Biochemist: The target is an anti-sigma factor antagonist from Pseudomonadota: MQITEHVTAAAHVVAVEGQLDSNTSSQLEDVLCARMQAQAAVIVDLNRVPYVSSAGLRVLLKAAKIGRGAAHSLVLAGLAPRVLEVFEMSGFSSIFRIEPDLAAAEASLA

The starting minibinder is: SSEEKKEIKKIRKKIKRILKTFRRLAKKVPGDPKIELSVEAAEMLHDFFDDFSDKQKLAWKPLVDRLEKAAEEAEKEVNN

Structural biologist: Every structure and binding outcome here is a computed prediction, with nothing measured.

Biochemist: The first step is Leu37Phe + Met44Ile, in the binder's second helix. Leu37 lies against the target's Arg82, Glu85, Val86 and Met89, and Met44 against its Leu57, Val86, Phe87 and Phe92. What happens?

Structural biologist: The variant ranks far lower than the start, which remains the incumbent, our best design so far. No reliable binding pose emerges. Both replacements are hydrophobic, so shape may be the problem, but their effects cannot be separated.

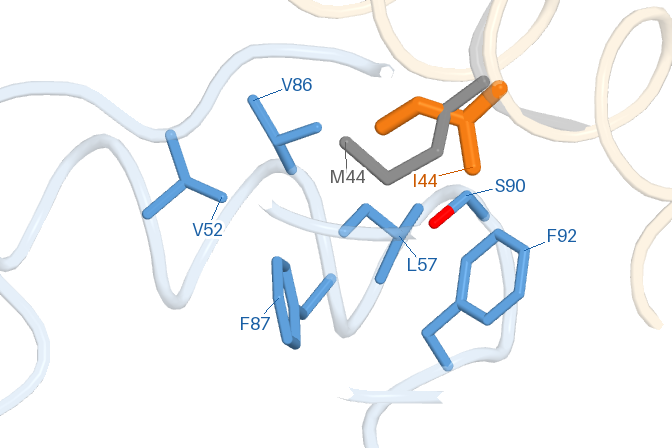
Met44Ile, with the old side chain gray, the new one orange, and target residues including Leu57, Val86, Phe87 and Phe92 blue. Throughout, dashed lines are the polar contacts of just the one model drawn; a bond that most other predictions lack is treated as absent in the text.

Biochemist: What about Leu37Glu alone, beside the target's Arg82, Glu85, Val86 and Met89?

Structural biologist: It is a poorer predicted binder, and its placement is uncertain. Glutamate could in principle pair with Arg82, but losing leucine's nonpolar cover over Val86 and Met89 probably costs more.

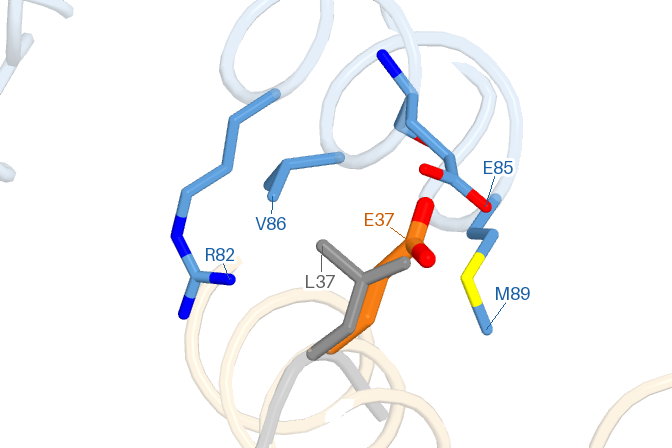
Leu37Glu beside target residues Arg82, Glu85, Val86 and Met89.

Biochemist: Next door, the binder's Glu36 only grazes the target's Arg82. How does Glu36Asp do?

Structural biologist: It ranks about level, so the incumbent stays. Aspartate keeps the charge on a shorter side chain and makes no lasting target contact, which suggests this position contributes little.

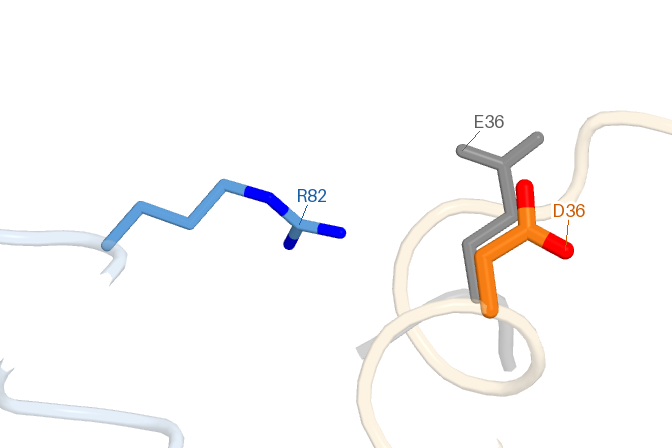
Glu36Asp with the target's Arg82.

Biochemist: Further along that helix, Phe48 touches the target's Ser54, Leu57, Arg58, Leu61 and Phe92. What does Phe48Tyr do?

Structural biologist: The design ranks lower, with no dependable pose. The added hydroxyl may be awkward to accommodate at the tip of a rigid ring in this partly nonpolar patch.

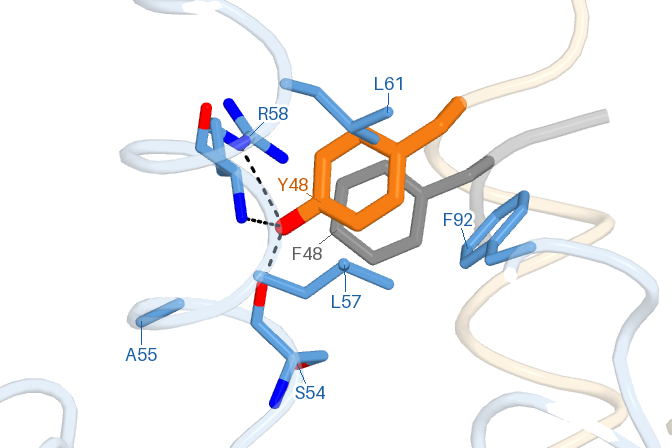
Phe48Tyr among target residues Ser54, Leu57, Arg58, Leu61 and Phe92.

Biochemist: Take Glu36Leu + Leu37Tyr, changing the glutamate near the target's Arg82 and the leucine on its Val86 and Met89.

Structural biologist: That is a much poorer predicted binder, and it cannot be placed with confidence. Both variants with a ring at binder position 37 fare badly, hinting at crowding, though each carries a second replacement.

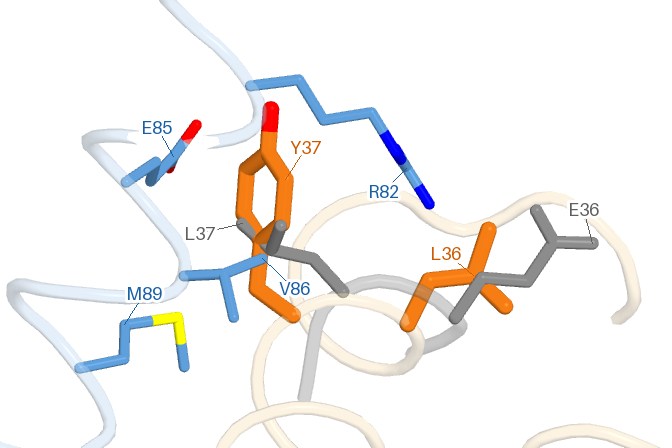
Glu36Leu + Leu37Tyr facing target residues Arg82, Glu85, Val86 and Met89.

Biochemist: In the binder's third helix, Leu63 rests on the target's Met89 and Ser90. How does Leu63Tyr compare?

Structural biologist: It ranks far higher and becomes the incumbent. Tyrosine lies against the target's Ser90 and Gly91, while the salt bridge from binder Asp51 to target Arg58 drops out. Glycine has no side chain and leaves the backbone accessible, so a flat ring plausibly covers this surface better than leucine does.

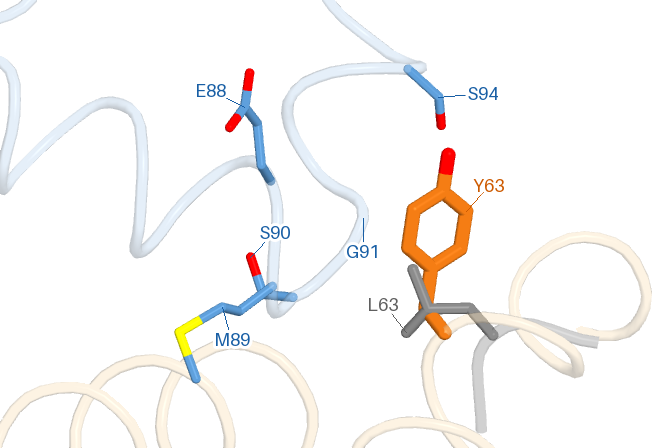
Leu63Tyr with target residues Met89, Ser90, Gly91 and Ser94.

Biochemist: With Tyr63 carried forward, what about Ser38Tyr? That second-helix serine just brushes the target's Met89.

Structural biologist: Predicted binding is much poorer. Tyr38 does settle against Met89, as does the binder's Leu37, so the contacts don't explain the loss. Perhaps the large ring disturbs the binder's own helix packing.

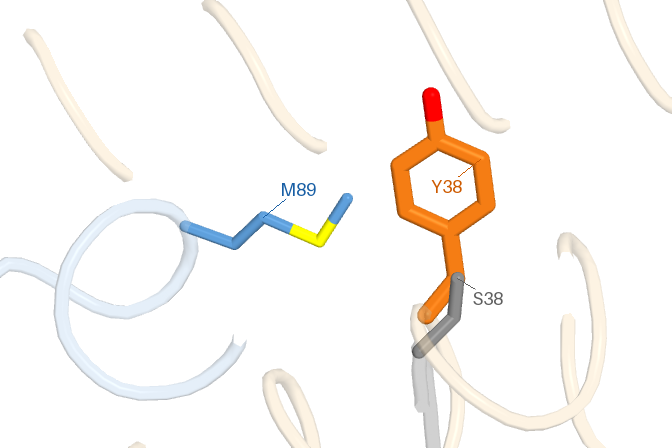
Ser38Tyr next to the target's Met89.

Biochemist: The next step is Met44Ile + Leu45Ser. Met44 sits among the target's Leu57, Val86, Phe87 and Phe92, and its neighbour Leu45 meets the target's Ser90.

Structural biologist: The pair ranks far below the incumbent. Ile44 touches the target's Leu57, Leu61 and Phe92 but misses Val86 and Phe87, and Ser45 hardly reaches Ser90 or Phe92. Binder Asp47 also loses its hydrogen bond to target Ser54. Branched isoleucine probably lacks methionine's reach, although shrinking Leu45 could matter as much.

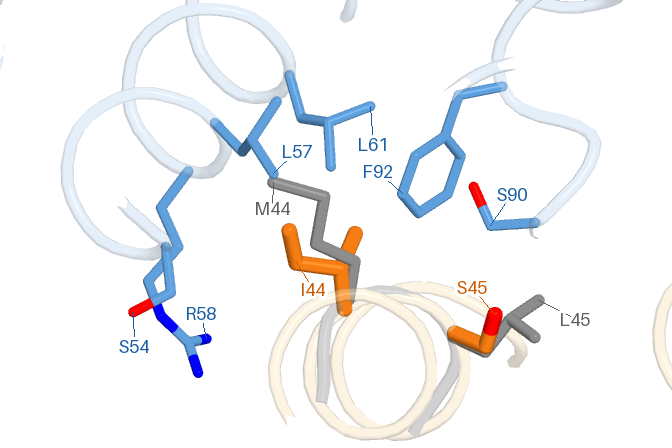
Met44Ile + Leu45Ser with target residues Ser54, Leu57, Leu61, Ser90 and Phe92.

Biochemist: In the incumbent, Leu37 contacts the target's Arg82, Glu85 and Val86. What comes of Leu37Lys?

Structural biologist: A far poorer predicted binder, without a trustworthy pose. Either charge has now hurt as a single replacement. With Arg82 and Glu85 both close, each may meet repulsion as well as attraction, whereas leucine can simply lie along their carbon chains.

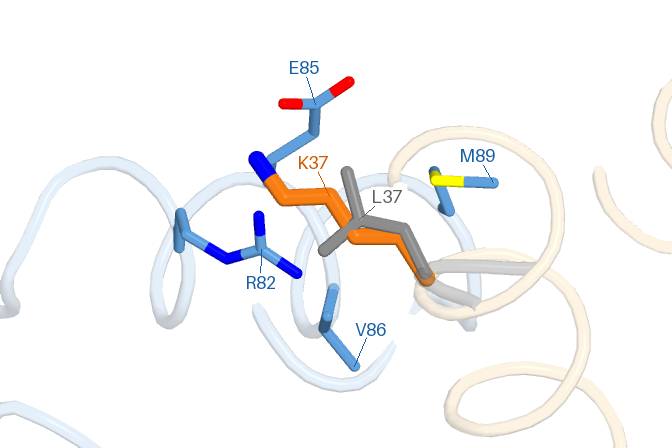
Leu37Lys beside target residues Arg82, Glu85, Val86 and Met89.

Biochemist: And Leu45Asn + Leu67Phe? Leu45 leans on the target's Ser90, while Leu67, in the third helix, skims its Met89.

Structural biologist: This ranks much lower. Asn45 hydrogen-bonds to the Ser90 backbone, and Phe67 remains marginal. Binder Tyr63 gains a hydrogen bond to target Ser94, while binder Phe52 leaves target Leu61. The new bonds may not repay the cost of removing water from an amide and losing leucine's packing, but Phe67 could share the blame.

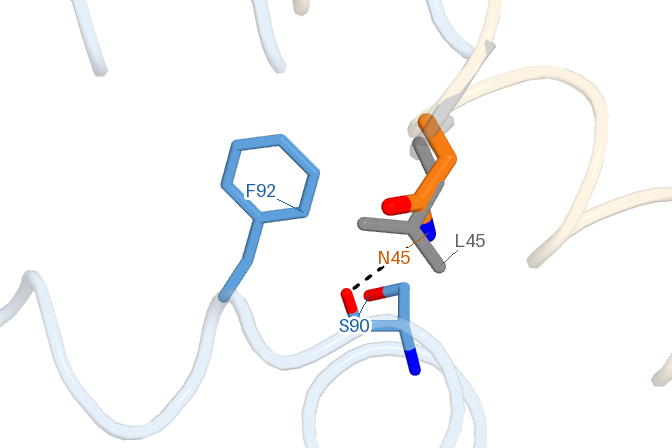
Leu45Asn with target residues Ser90 and Phe92.

Biochemist: Consider Leu37Gly + Tyr63Met. The leucine covers the target's Arg82, Glu85 and Val86, and the tyrosine its Ser90 and Gly91.

Structural biologist: Together they give a much poorer predicted binder, with its position on the target unresolved. Glycine removes a side chain and tends to loosen helices, while methionine gives up the ring that helped earlier. Both patches probably suffer.

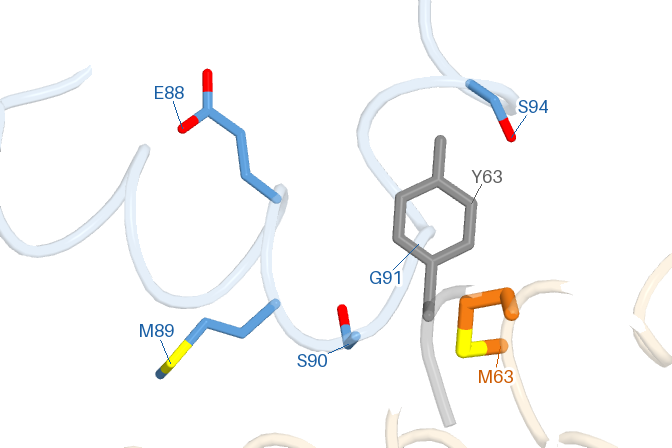
Tyr63Met near target residues Met89, Ser90, Gly91 and Ser94.

Biochemist: How about Leu37Ala + Leu67Glu, changing that same leucine and the one at the fringe of the target's Met89?

Structural biologist: It ranks far lower, and no convincing complex is predicted. Alanine suits a helix but may be too short to replace leucine's contacts. Glutamate could separately upset packing around the binder's third helix.

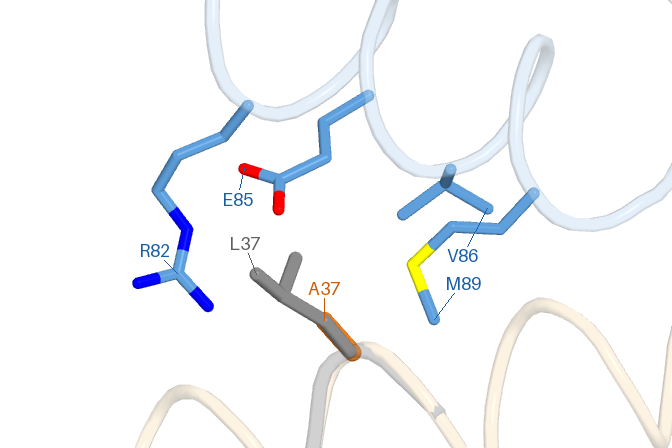
Leu37Ala opposite target residues Arg82, Glu85, Val86 and Met89.

Biochemist: Back to the binder's Phe48, against the target's Ser54, Leu57, Arg58, Leu61 and Phe92. What does Phe48Gln give?

Structural biologist: A design ranking far beneath the incumbent. There is no reliable pose to read contacts from. Glutamine's particular length may put its polar amide somewhere unfavorable, but that is conjecture.

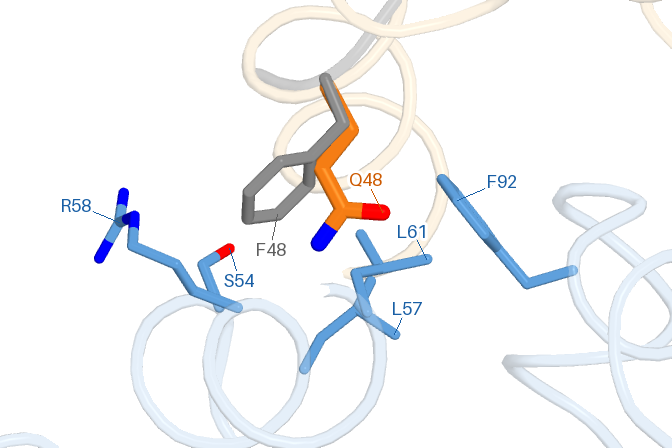
Phe48Gln among target residues Ser54, Leu57, Arg58, Leu61 and Phe92.

Biochemist: And Met44Phe by itself, where methionine meets the target's Leu57, Val86, Phe87 and Phe92?

Structural biologist: That is a far poorer predicted binder, with no settled placement. Taken with the isoleucine variants, it suggests that being hydrophobic is not enough: this pocket seems to suit a slender, flexible chain.

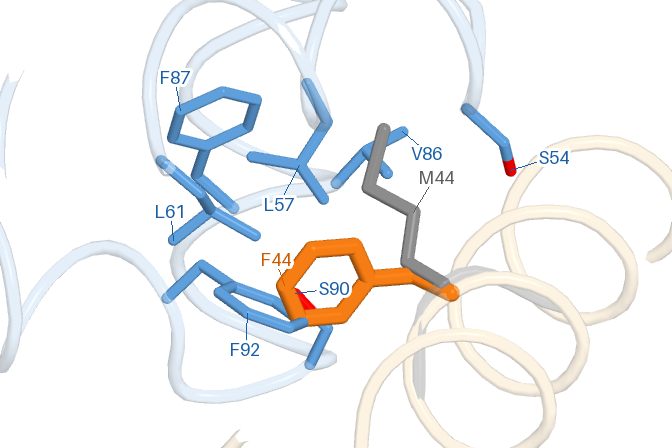
Met44Phe with target residues Leu57, Val86, Phe87 and Phe92.

Biochemist: Now Glu40Gln + Phe48Asn, both in the second helix. Glu40 touches the target's Val86 in the incumbent, and Phe48 its Ser54, Leu57, Arg58, Leu61 and Phe92.

Structural biologist: This ranks higher and takes over as the incumbent. Gln40 contacts the target's Tyr51 and Val86, and Asn48 only its Leu61. Binder Met44 gains the target's Val52 and Ser54, and binder Asp47 also nestles against Ser54, while binder Phe52 loses the target's Leu61 and Ile95. A shorter residue at 48 may let the helix shift toward the target's Tyr51 loop, or Gln40 may outweigh a cost at 48. Neither replacement appears alone, so neither can take the credit.

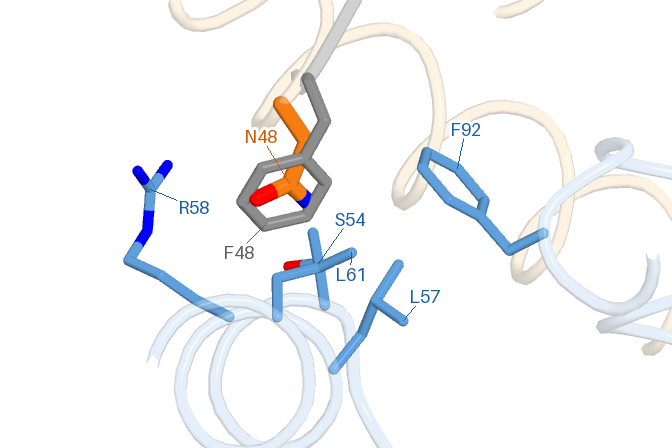
Phe48Asn among target residues Ser54, Leu57, Arg58, Leu61 and Phe92.

Biochemist: On that background, what about Ala41Ile? This second-helix alanine sits against the target's Met89 and Ser90.

Structural biologist: It ranks much lower. Ile41 keeps both contacts and adds the target's Val86. Binder Gln40 gains a hydrogen bond to the backbone of target Val52, and binder Phe52 regains the target's Leu61 and Ile95. Those gains leave the drop unexplained, though a bulky, branched residue may strain a closely fitting spot.

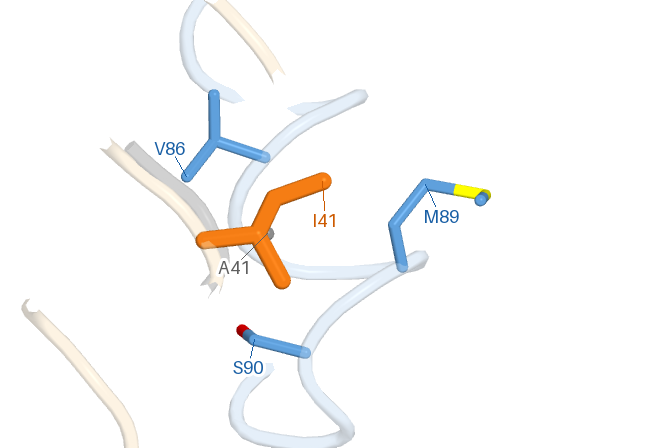
Ala41Ile facing target residues Val86, Met89 and Ser90.

Biochemist: Which design comes out best overall?

Structural biologist: The one carrying Glu40Gln + Phe48Asn + Leu63Tyr, a far better predicted binder than the start, with a confidently modelled interface: SSEEKKEIKKIRKKIKRILKTFRRLAKKVPGDPKIELSVQAAEMLHDNFDDFSDKQKLAWKPYVDRLEKAAEEAEKEVNN

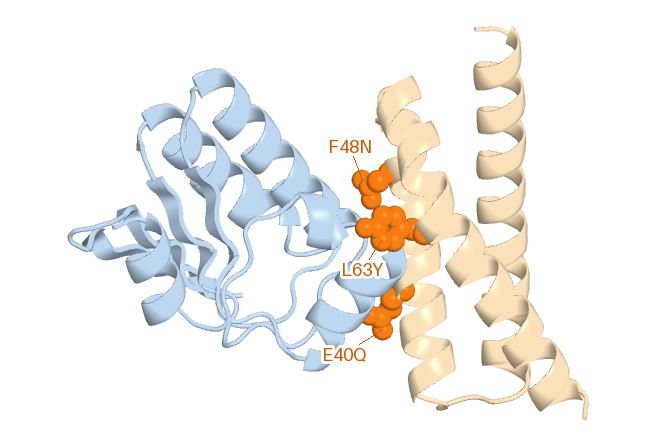
The whole final complex, with the target pale blue, the binder pale orange and side chains that differ from the start as orange spheres.

Biochemist: So what does this target want from a binder?

Structural biologist: The predictions favor a closely fitted nonpolar core on the binder's second helix. Flexible Met44 reaches among the target's Leu57, Val86, Phe87 and Phe92, and Leu37 lies across its Arg82, Glu85 and Val86. Small Ala41 fits against its Met89 and Ser90, with Leu45 also on Ser90.

On the third helix they favor aromatic rings. Tyr63 covers the target's Ser90 and Gly91, while Trp60 hydrogen-bonds to the Ser90 backbone and touches the target's Gly91, Phe92 and Ile95. Around the core, the binder's neutral amides Gln40 and Asn48 are favored as a pair. In the final model, binder Asp47 hydrogen-bonds to target Ser54, binder Asp51 again forms a salt bridge with target Arg58, and the binder's loop residue Phe52 meets target Phe92, though these three, like Trp60, are never varied.

The predictions disfavor a charge at binder position 37, tyrosine at 38, isoleucine at 41, phenylalanine at 44, and tyrosine or glutamine at 48. Paired replacements also argue, less directly, against rings or tiny residues at 37, isoleucine at 44 and polar residues at 45. A side chain's fit appears to matter more than how many contacts it adds.